Designing a minibinder against a Thermoflavifilum receiver domain

The target was a response regulator receiver domain-containing protein from Thermoflavifilum, possibly just one domain of the full protein.

Target sequence: MAQYPLKKIFLIDDDPIHQQIAVLMLQKAEVVKEVISFHEAQAALDYIRAHETEPEALPEVILLDLNMPVMDGWAFLDAFEQIRDGLLASVRIFIYTSSINYHDRLRAHQYPSVTGYLVKPLSREDIQRIADISHS

The starting binder was a 74-residue, three-helix miniprotein: QEEDEREDRLRQARRYLENIVELFEDYLREGNPEKAKEVLKLFRAFLRHLKRHRYSRELYEEVKKALEKYEKEQ

Computed backbone of the complex, before any changes:
Amino acid sequence: MAQYPLKKIFLIDDDPIHQQIAVLMLQKAEVVKEVISFHEAQAALDYIRAHETEPEALPEVILLDLNMPVMDGWAFLDAFEQIRDGLLASVRIFIYTSSINYHDRLRAHQYPSVTGYLVKPLSREDIQRIADISHS
Amino acid sequence: QEEDEREDRLRQARRYLENIVELFEDYLREGNPEKAKEVLKLFRAFLRHLKRHRYSRELYEEVKKALEKYEKEQ
């Protein structure tokens, strides 16, 4: 049986091109068995709430864009922290965004679920950091 | 500074181009033409994305020339 480091990653990003490139990079590196793409943060949150007691439906890792229309990544993080219990407590989030911003990095550290901060596009080092979650 | 943010955005787009090219070349090297074709479709979509979001004309032409090169190799 092929052993992927991770079973499931959620990719939350409104840009379909960024999504497609990230999916292919993760697939090529064989980091994860399945990537589920959400183009709206609210859709991802609704899905998580609907399946919060179903371990097979939940991700091990979320890649979360900060800059999204309607509900941005910070609003997603705020909402996720309010429901982060039970099975959701083990979900790890990497902020996955277009630019480095000192204040955003400091703000991100205030969220217990945020494991890291990655700048688009994914690099080999970033992919290794994501894969390493399987050892925790 | 705003000039740095604009430069960062252009640098990011070039890194995306590098990723697309690497994916294409890797799939060809592995003998997987179906996946290589999929990456070429993504390459074309990326070019349209650059035009739609009004990236610099210079970057657009750079990406366009790269795409033409790889289509010719098919």
């Amino acid at each position: 049986m092929a052993q992927y480091p991770l079973k499931k990653i959620f990719l939350i990003d409104d840009d379909p091109i960024h999504q497609q490139i990230a999916v292919l990079m993760l697939q090529k590196a064989e980091v994860v068995k399945e990537v589920i793409s959400f183009h709206e943060a609210q859709a991802a949150l609704d899905y998580i709430r609907a399946h919060e007691t179903e371990p097979e439906a939940l991700p091990e890792v979320i890649l979360l864009d900060l800059n999204m229309p309607v509900m941005d990544g910070w609003a997603f993080l705020d909402a996720f922290e309010q429901i982060r219990d039970g099975l959701l407590a083990s979900v790890r989030i990497f902020i996955y965004t277009s630019s480095i911003n000192y204040h955003d990095r400091l703000r991100a550290h205030q969220y217990p679920s945020v494991t890291g901060y990655l700048v688009k596009p994914l690099s080999r080092e970033d992919i290794q950091r994501i894969a390493d979650i399987s050892h925790s | 500074q705003e000039e740095d943010e604009r430069e960062d955005r252009l640098r990011q787009a070039r890194r995306y181009l590098e990723n697309i090219v690497e994916l294409f070349e890797d799939y060809l090297r592995e003998g997987n033409p179906e996946k290589a074709k999929e990456v070429l479709k993504l390459f074309r979509a990326f070019l349209r994305h650059l035009k739609r979001h009004r990236y610099s004309r210079e970057l657009y032409e750079e990406v366009k020339k790269a795409l033409e090169k790889y289509e010719k190799e098919q």

The site combined a helical face of the target, from Ile17 to Lys28, with nearby stretches around Ser98 and from Lys120 to Arg124. The binder laid its first helix across this surface, while its second met target Ile17, Gln20 and Ile21.

Every effect described here rested on how a structure prediction model scored the interface, so structures and outcomes alike were computed, not measured. Each variant added binder mutations to the working design, the best so far, and was compared with it.

The first variant, p.Glu38Leu with p.Ala66Thr, left predicted binding about the same. Binder Glu38 had only grazed target Leu24, and leucine found no lasting contact. Position 66, on the third helix, stayed clear of the target.

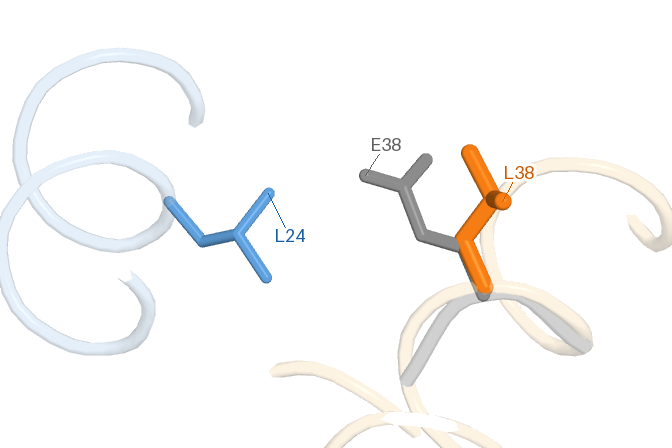
Binder p.Glu38Leu near target Leu24, with the old side chain gray, the new one orange and target residues blue, as in all close-ups. Throughout, dashed lines are the polar contacts of just the one model drawn; some don't hold up in repeat predictions, and the text doesn't count them.

With p.Asn19Gln, the modelled interface was essentially unchanged. Both amides packed against target Met25 and Pro121 and hydrogen-bonded to the backbone of Leu122, so the longer side chain apparently did the same job. The starting sequence remained the working design.

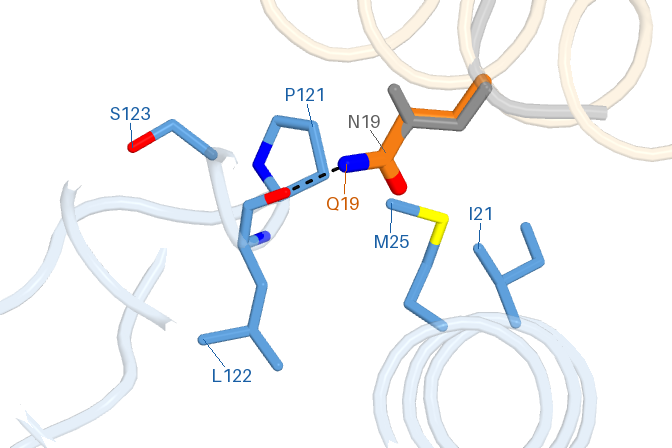
Binder p.Asn19Gln with target Met25, Pro121 and Leu122.

Combining p.Asp8Ala and p.Gln12Glu made predicted binding stronger. Neither residue at position 8 held a steady contact. Glu12 kept glutamine's hydrogen bond to target Ser98, but lost its packing there and its bond to the Lys120 backbone. A negative charge near that lysine may have helped, though neither mutation was tested alone. Both entered the working design.

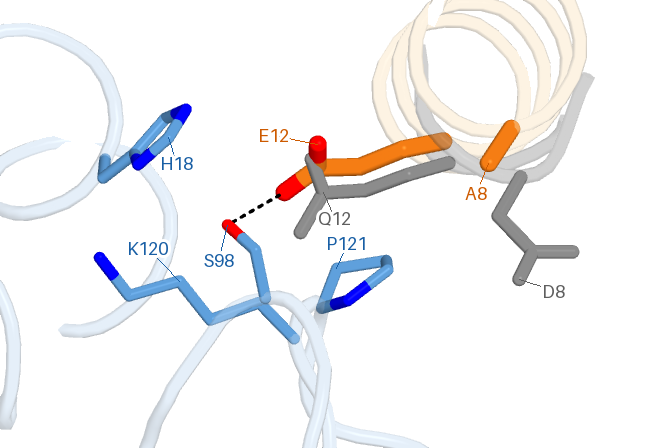
Binder p.Gln12Glu and p.Asp8Ala with target Ser98 and Lys120.

After p.Tyr16Ile and p.Phe46Ile, computed binding went down sharply. The model could no longer place the binder reliably. Binder Tyr16 had nestled among target His18, Ile21, Lys120 and Pro121, while Phe46 had covered Ile17. Isoleucine probably could not fill the space of an aromatic ring, but either replacement, or both, could have been responsible.

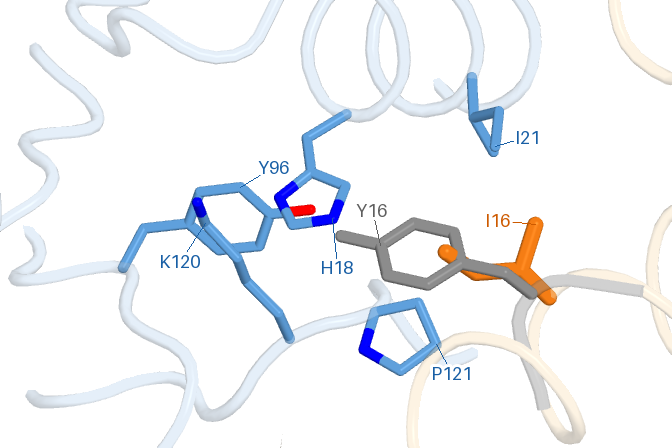
Binder p.Tyr16Ile, laid onto the earlier design's pose, with target His18, Ile21, Lys120 and Pro121.

The mutation p.Glu12His came out far behind in the prediction. Histidine lost the hydrogen bond to target Ser98 and merely brushed that residue, Ile100 and Val119 through Pro121. Glutamine and glutamate had both made the bond, suggesting that a flexible chain with an oxygen at its tip suited this spot better than a ring.

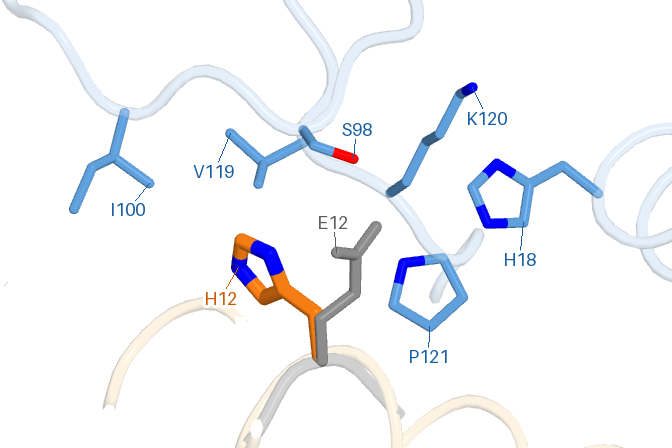
Binder p.Glu12His with target Ser98, Ile100 and Val119 through Pro121.

With p.Arg15Gly, the modelled interface improved. Arginine had rested against target Pro121, which glycine hardly reached, but binder Ala8 now packed on target Ile100. Removing a bulky, positive side chain may have let this end of the helix settle closer. Gly15 joined Ala8 and Glu12 in the working design.

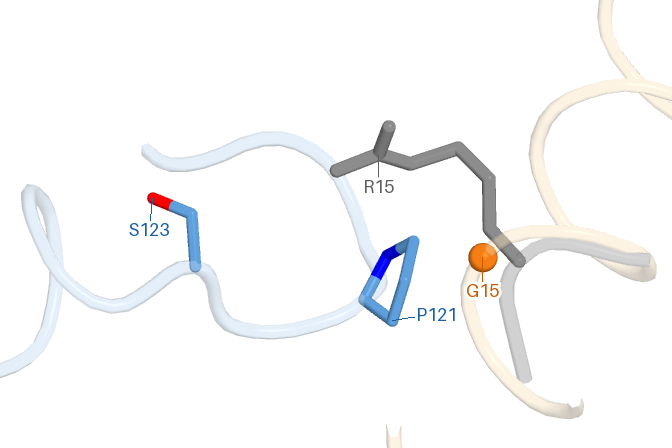
Binder p.Arg15Gly near target Pro121 and Ser123.

The pair p.Gln1Pro and p.Tyr16Trp was inferior by the score. The binder's first residue had no stable contact in either form. In the working design, Tyr16 packed on target His18, Ile21 and Pro121 and hydrogen-bonded to Tyr96. Tryptophan kept the packing and added Lys120, but lost that bond.

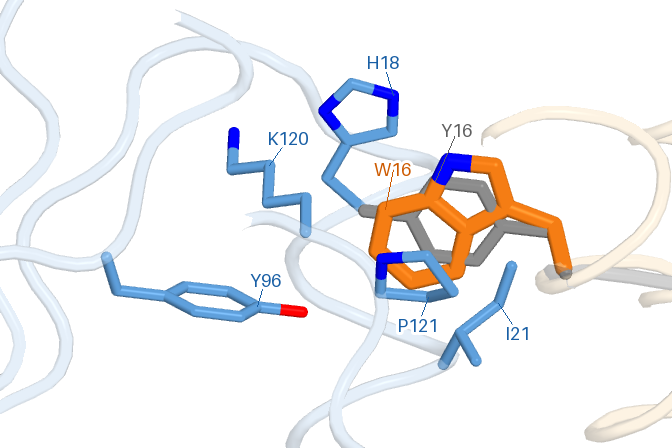
Binder p.Tyr16Trp with target His18, Ile21, Tyr96 and Pro121.

When p.Tyr16Trp was paired with p.Asn19Gln, predicted binding was weaker. Binder Gln19 preserved asparagine's contacts with target Met25 and the Leu122 backbone and also reached Ile21 and Pro121. That extra packing evidently did not compensate for the change at position 16, where the bond to target Tyr96 was again missing.

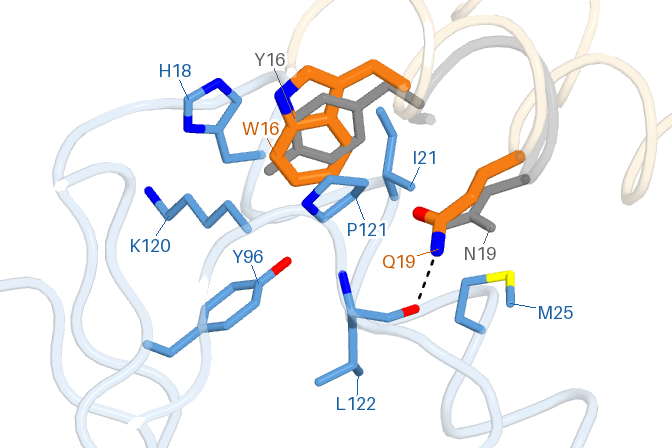
Binder p.Tyr16Trp and p.Asn19Gln with target Ile21, Met25, Tyr96 and Leu122.

Putting p.Tyr16Trp together with p.Lys65Arg sent computed binding down. Position 65, on the third helix, made no lasting contact before or after. Tryptophan sat as before, and binder Ala8 also lost touch with target Ile100.

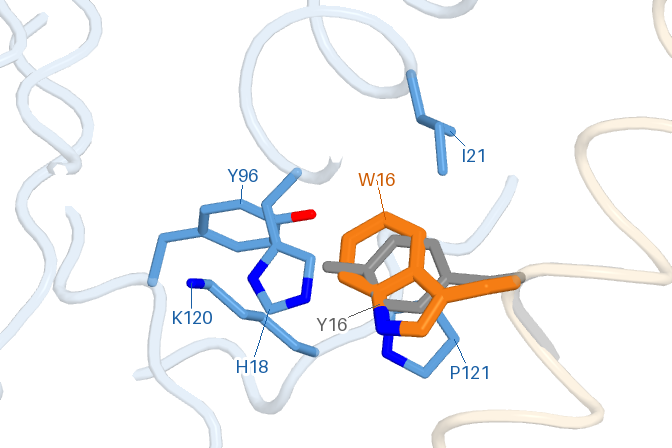
Binder p.Tyr16Trp with target His18, Tyr96, Lys120 and Pro121.

On its own, p.Tyr16Trp came out behind in the prediction. The same exchange of contacts appeared, so tryptophan was enough to cause a decline without its earlier partners. The likely reason was that its larger ring had no hydroxyl to offer target Tyr96. It stayed out of the working design.

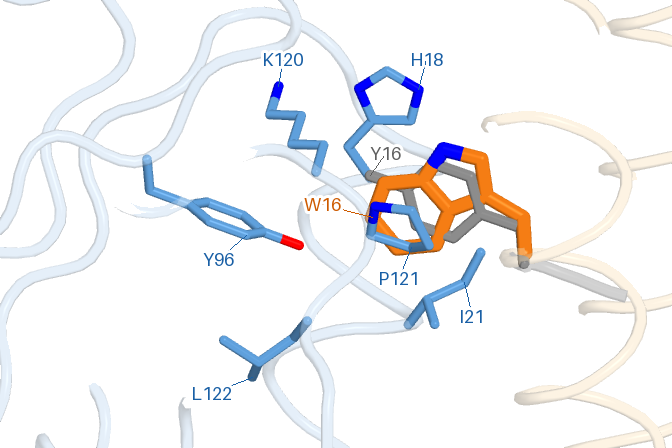
Binder p.Tyr16Trp with target His18, Ile21, Tyr96 and Lys120.

A variant carrying p.Asn19Gln and p.Glu73Met was about level by the score. Glutamine retained the contacts with target Met25 and the Leu122 backbone and added Pro121, while position 73 stayed off the interface. Either amide again seemed to serve, and the working design kept asparagine.

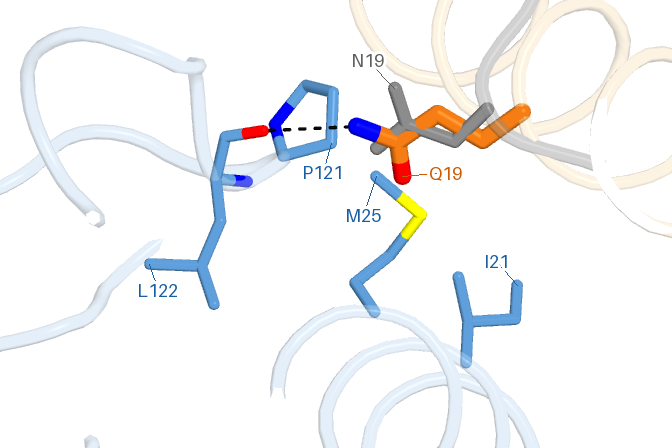
Binder p.Asn19Gln with target Ile21, Met25, Pro121 and Leu122.

With p.Gly15Pro, the modelled interface deteriorated badly. Proline packed on target Pro121, and binder Lys35 gained a hydrogen bond to target Gln27. However, binder Ala8 left target Ile100, and Glu12 lost both its bond to Ser98 and its packing on Lys120. Proline cannot donate a backbone hydrogen bond, so it probably distorted the helix and displaced the preceding turns.

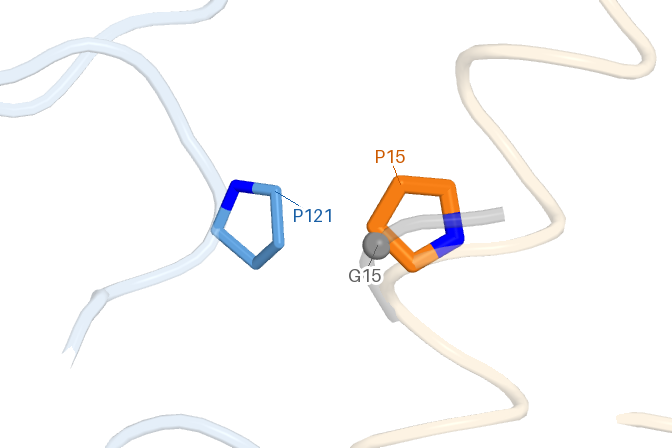
Binder p.Gly15Pro beside target Pro121.

For p.Glu22Tyr with p.Tyr27Glu, predicted binding was weaker. Binder position 22 traded its salt bridge with target Arg124 for packing on Met25 and Lys28. Position 27 went from packing on Lys28 to forming a salt bridge with it, and binder Asp26 formed one too. More acid around a lysine already paired with binder Glu30 may have been poor compensation for leaving Arg124, though the mutations were not separated.

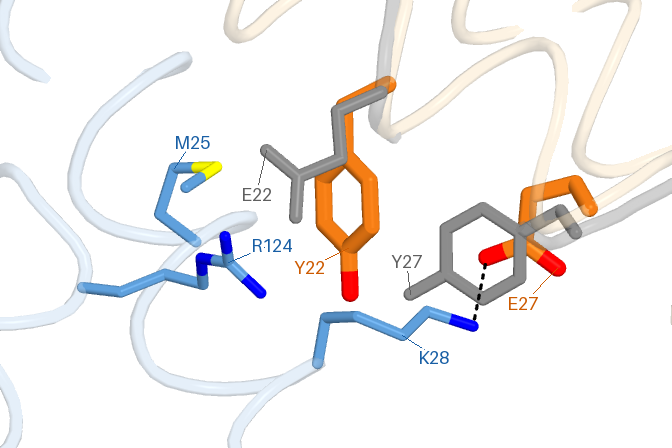
Binder p.Glu22Tyr and p.Tyr27Glu with target Met25, Lys28 and Arg124.

Computed binding went down with p.Ala45Val. On the binder's second helix, alanine had only skimmed target Ile17, whereas valine packed against it. The contacts did not explain the decline, although valine's branched side chain is generally less comfortable in a helix.

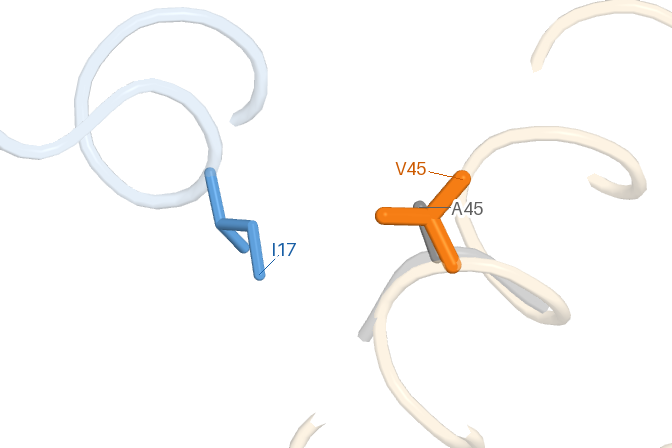
Binder p.Ala45Val beside target Ile17.

Together, p.Ala8Tyr and p.Leu23Phe were far inferior by the score. Binder Tyr8 kept target Ile100, added Val119 and hydrogen-bonded to the Lys120 backbone. Phe23 met target Leu24, Met25 and Lys28, just as leucine had. Yet binder Asn19 lost its bond to the Leu122 backbone, suggesting that one or both larger rings had shifted the helix.

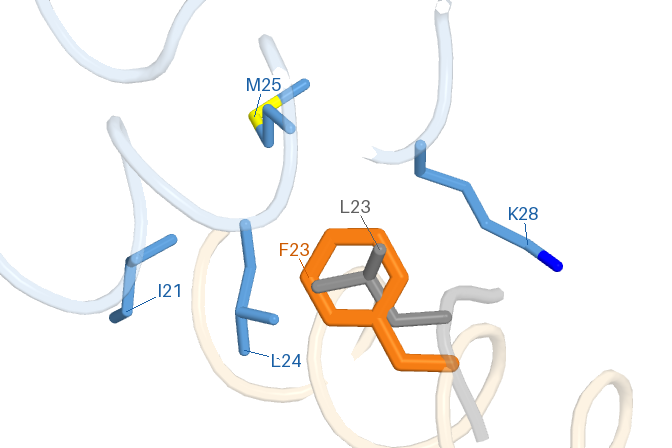
Binder p.Leu23Phe with target Leu24, Met25 and Lys28.

The combination of p.Leu23Lys and p.Glu30Met made predicted binding much weaker. No dependable arrangement of the complex emerged. Binder Leu23 had lain against target Leu24, Met25 and Lys28, and Glu30 had formed a salt bridge with that lysine. Putting positive charge on this greasy patch while removing a nearby acid plausibly hurt twice over, but the separate costs were unknown.

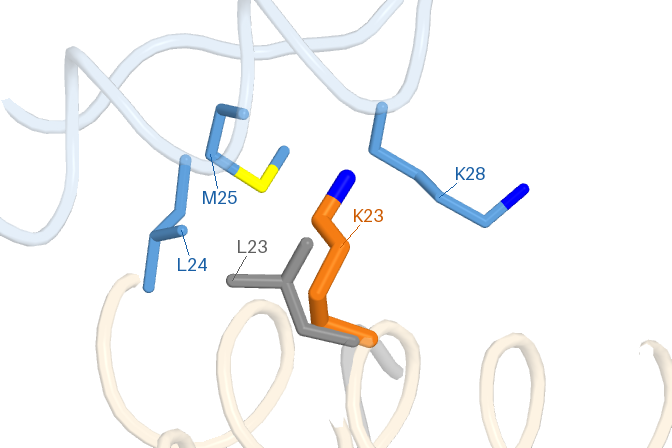
Binder p.Leu23Lys, laid onto the earlier design's pose, with target Leu24, Met25 and Lys28.

The best design overall carried p.Asp8Ala, p.Gln12Glu and p.Arg15Gly. It came out far ahead of the start in the prediction, with a confidently modelled interface.

Its sequence was: QEEDEREARLREARGYLENIVELFEDYLREGNPEKAKEVLKLFRAFLRHLKRHRYSRELYEEVKKALEKYEKEQ

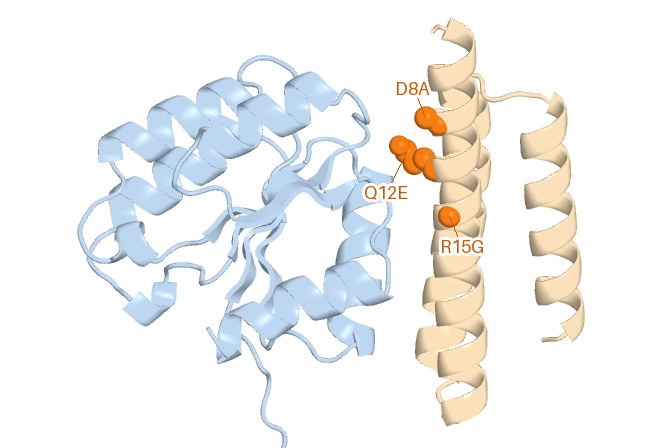
The whole final complex, with the target pale blue, the binder pale orange and side chains that differ from the start as orange spheres.

Against this target, the predictions favored an unbroken first helix with small residues at binder positions 8 and 15, and glutamate at 12 reaching target Ser98. At the center they favored tyrosine at 16, packing among target His18, Ile21 and Pro121 while bonding to Tyr96. Either asparagine or glutamine at 19 could engage the target's Leu122 backbone.

The favored design also covered the target's hydrophobic helical face, with binder Ile20 and Leu42 on Ile21, Leu23 on Leu24 and Met25, and Phe46 and His49 on Ile17. Binder Glu22 and Glu30 paired with target Arg124 and Lys28. These positions were changed only in combination or not at all, so their individual importance was less certain.

The predictions argued against histidine at binder position 12, proline at 15, tryptophan at 16 and valine at 45. Paired changes also counseled caution about shrinking the aromatics at 16 and 46, adding bulk at 8 and 23, putting positive charge at 23, or removing the acids at 22 and 30. Extra contact alone was a poor guide, especially when it came at the cost of an existing hydrogen bond.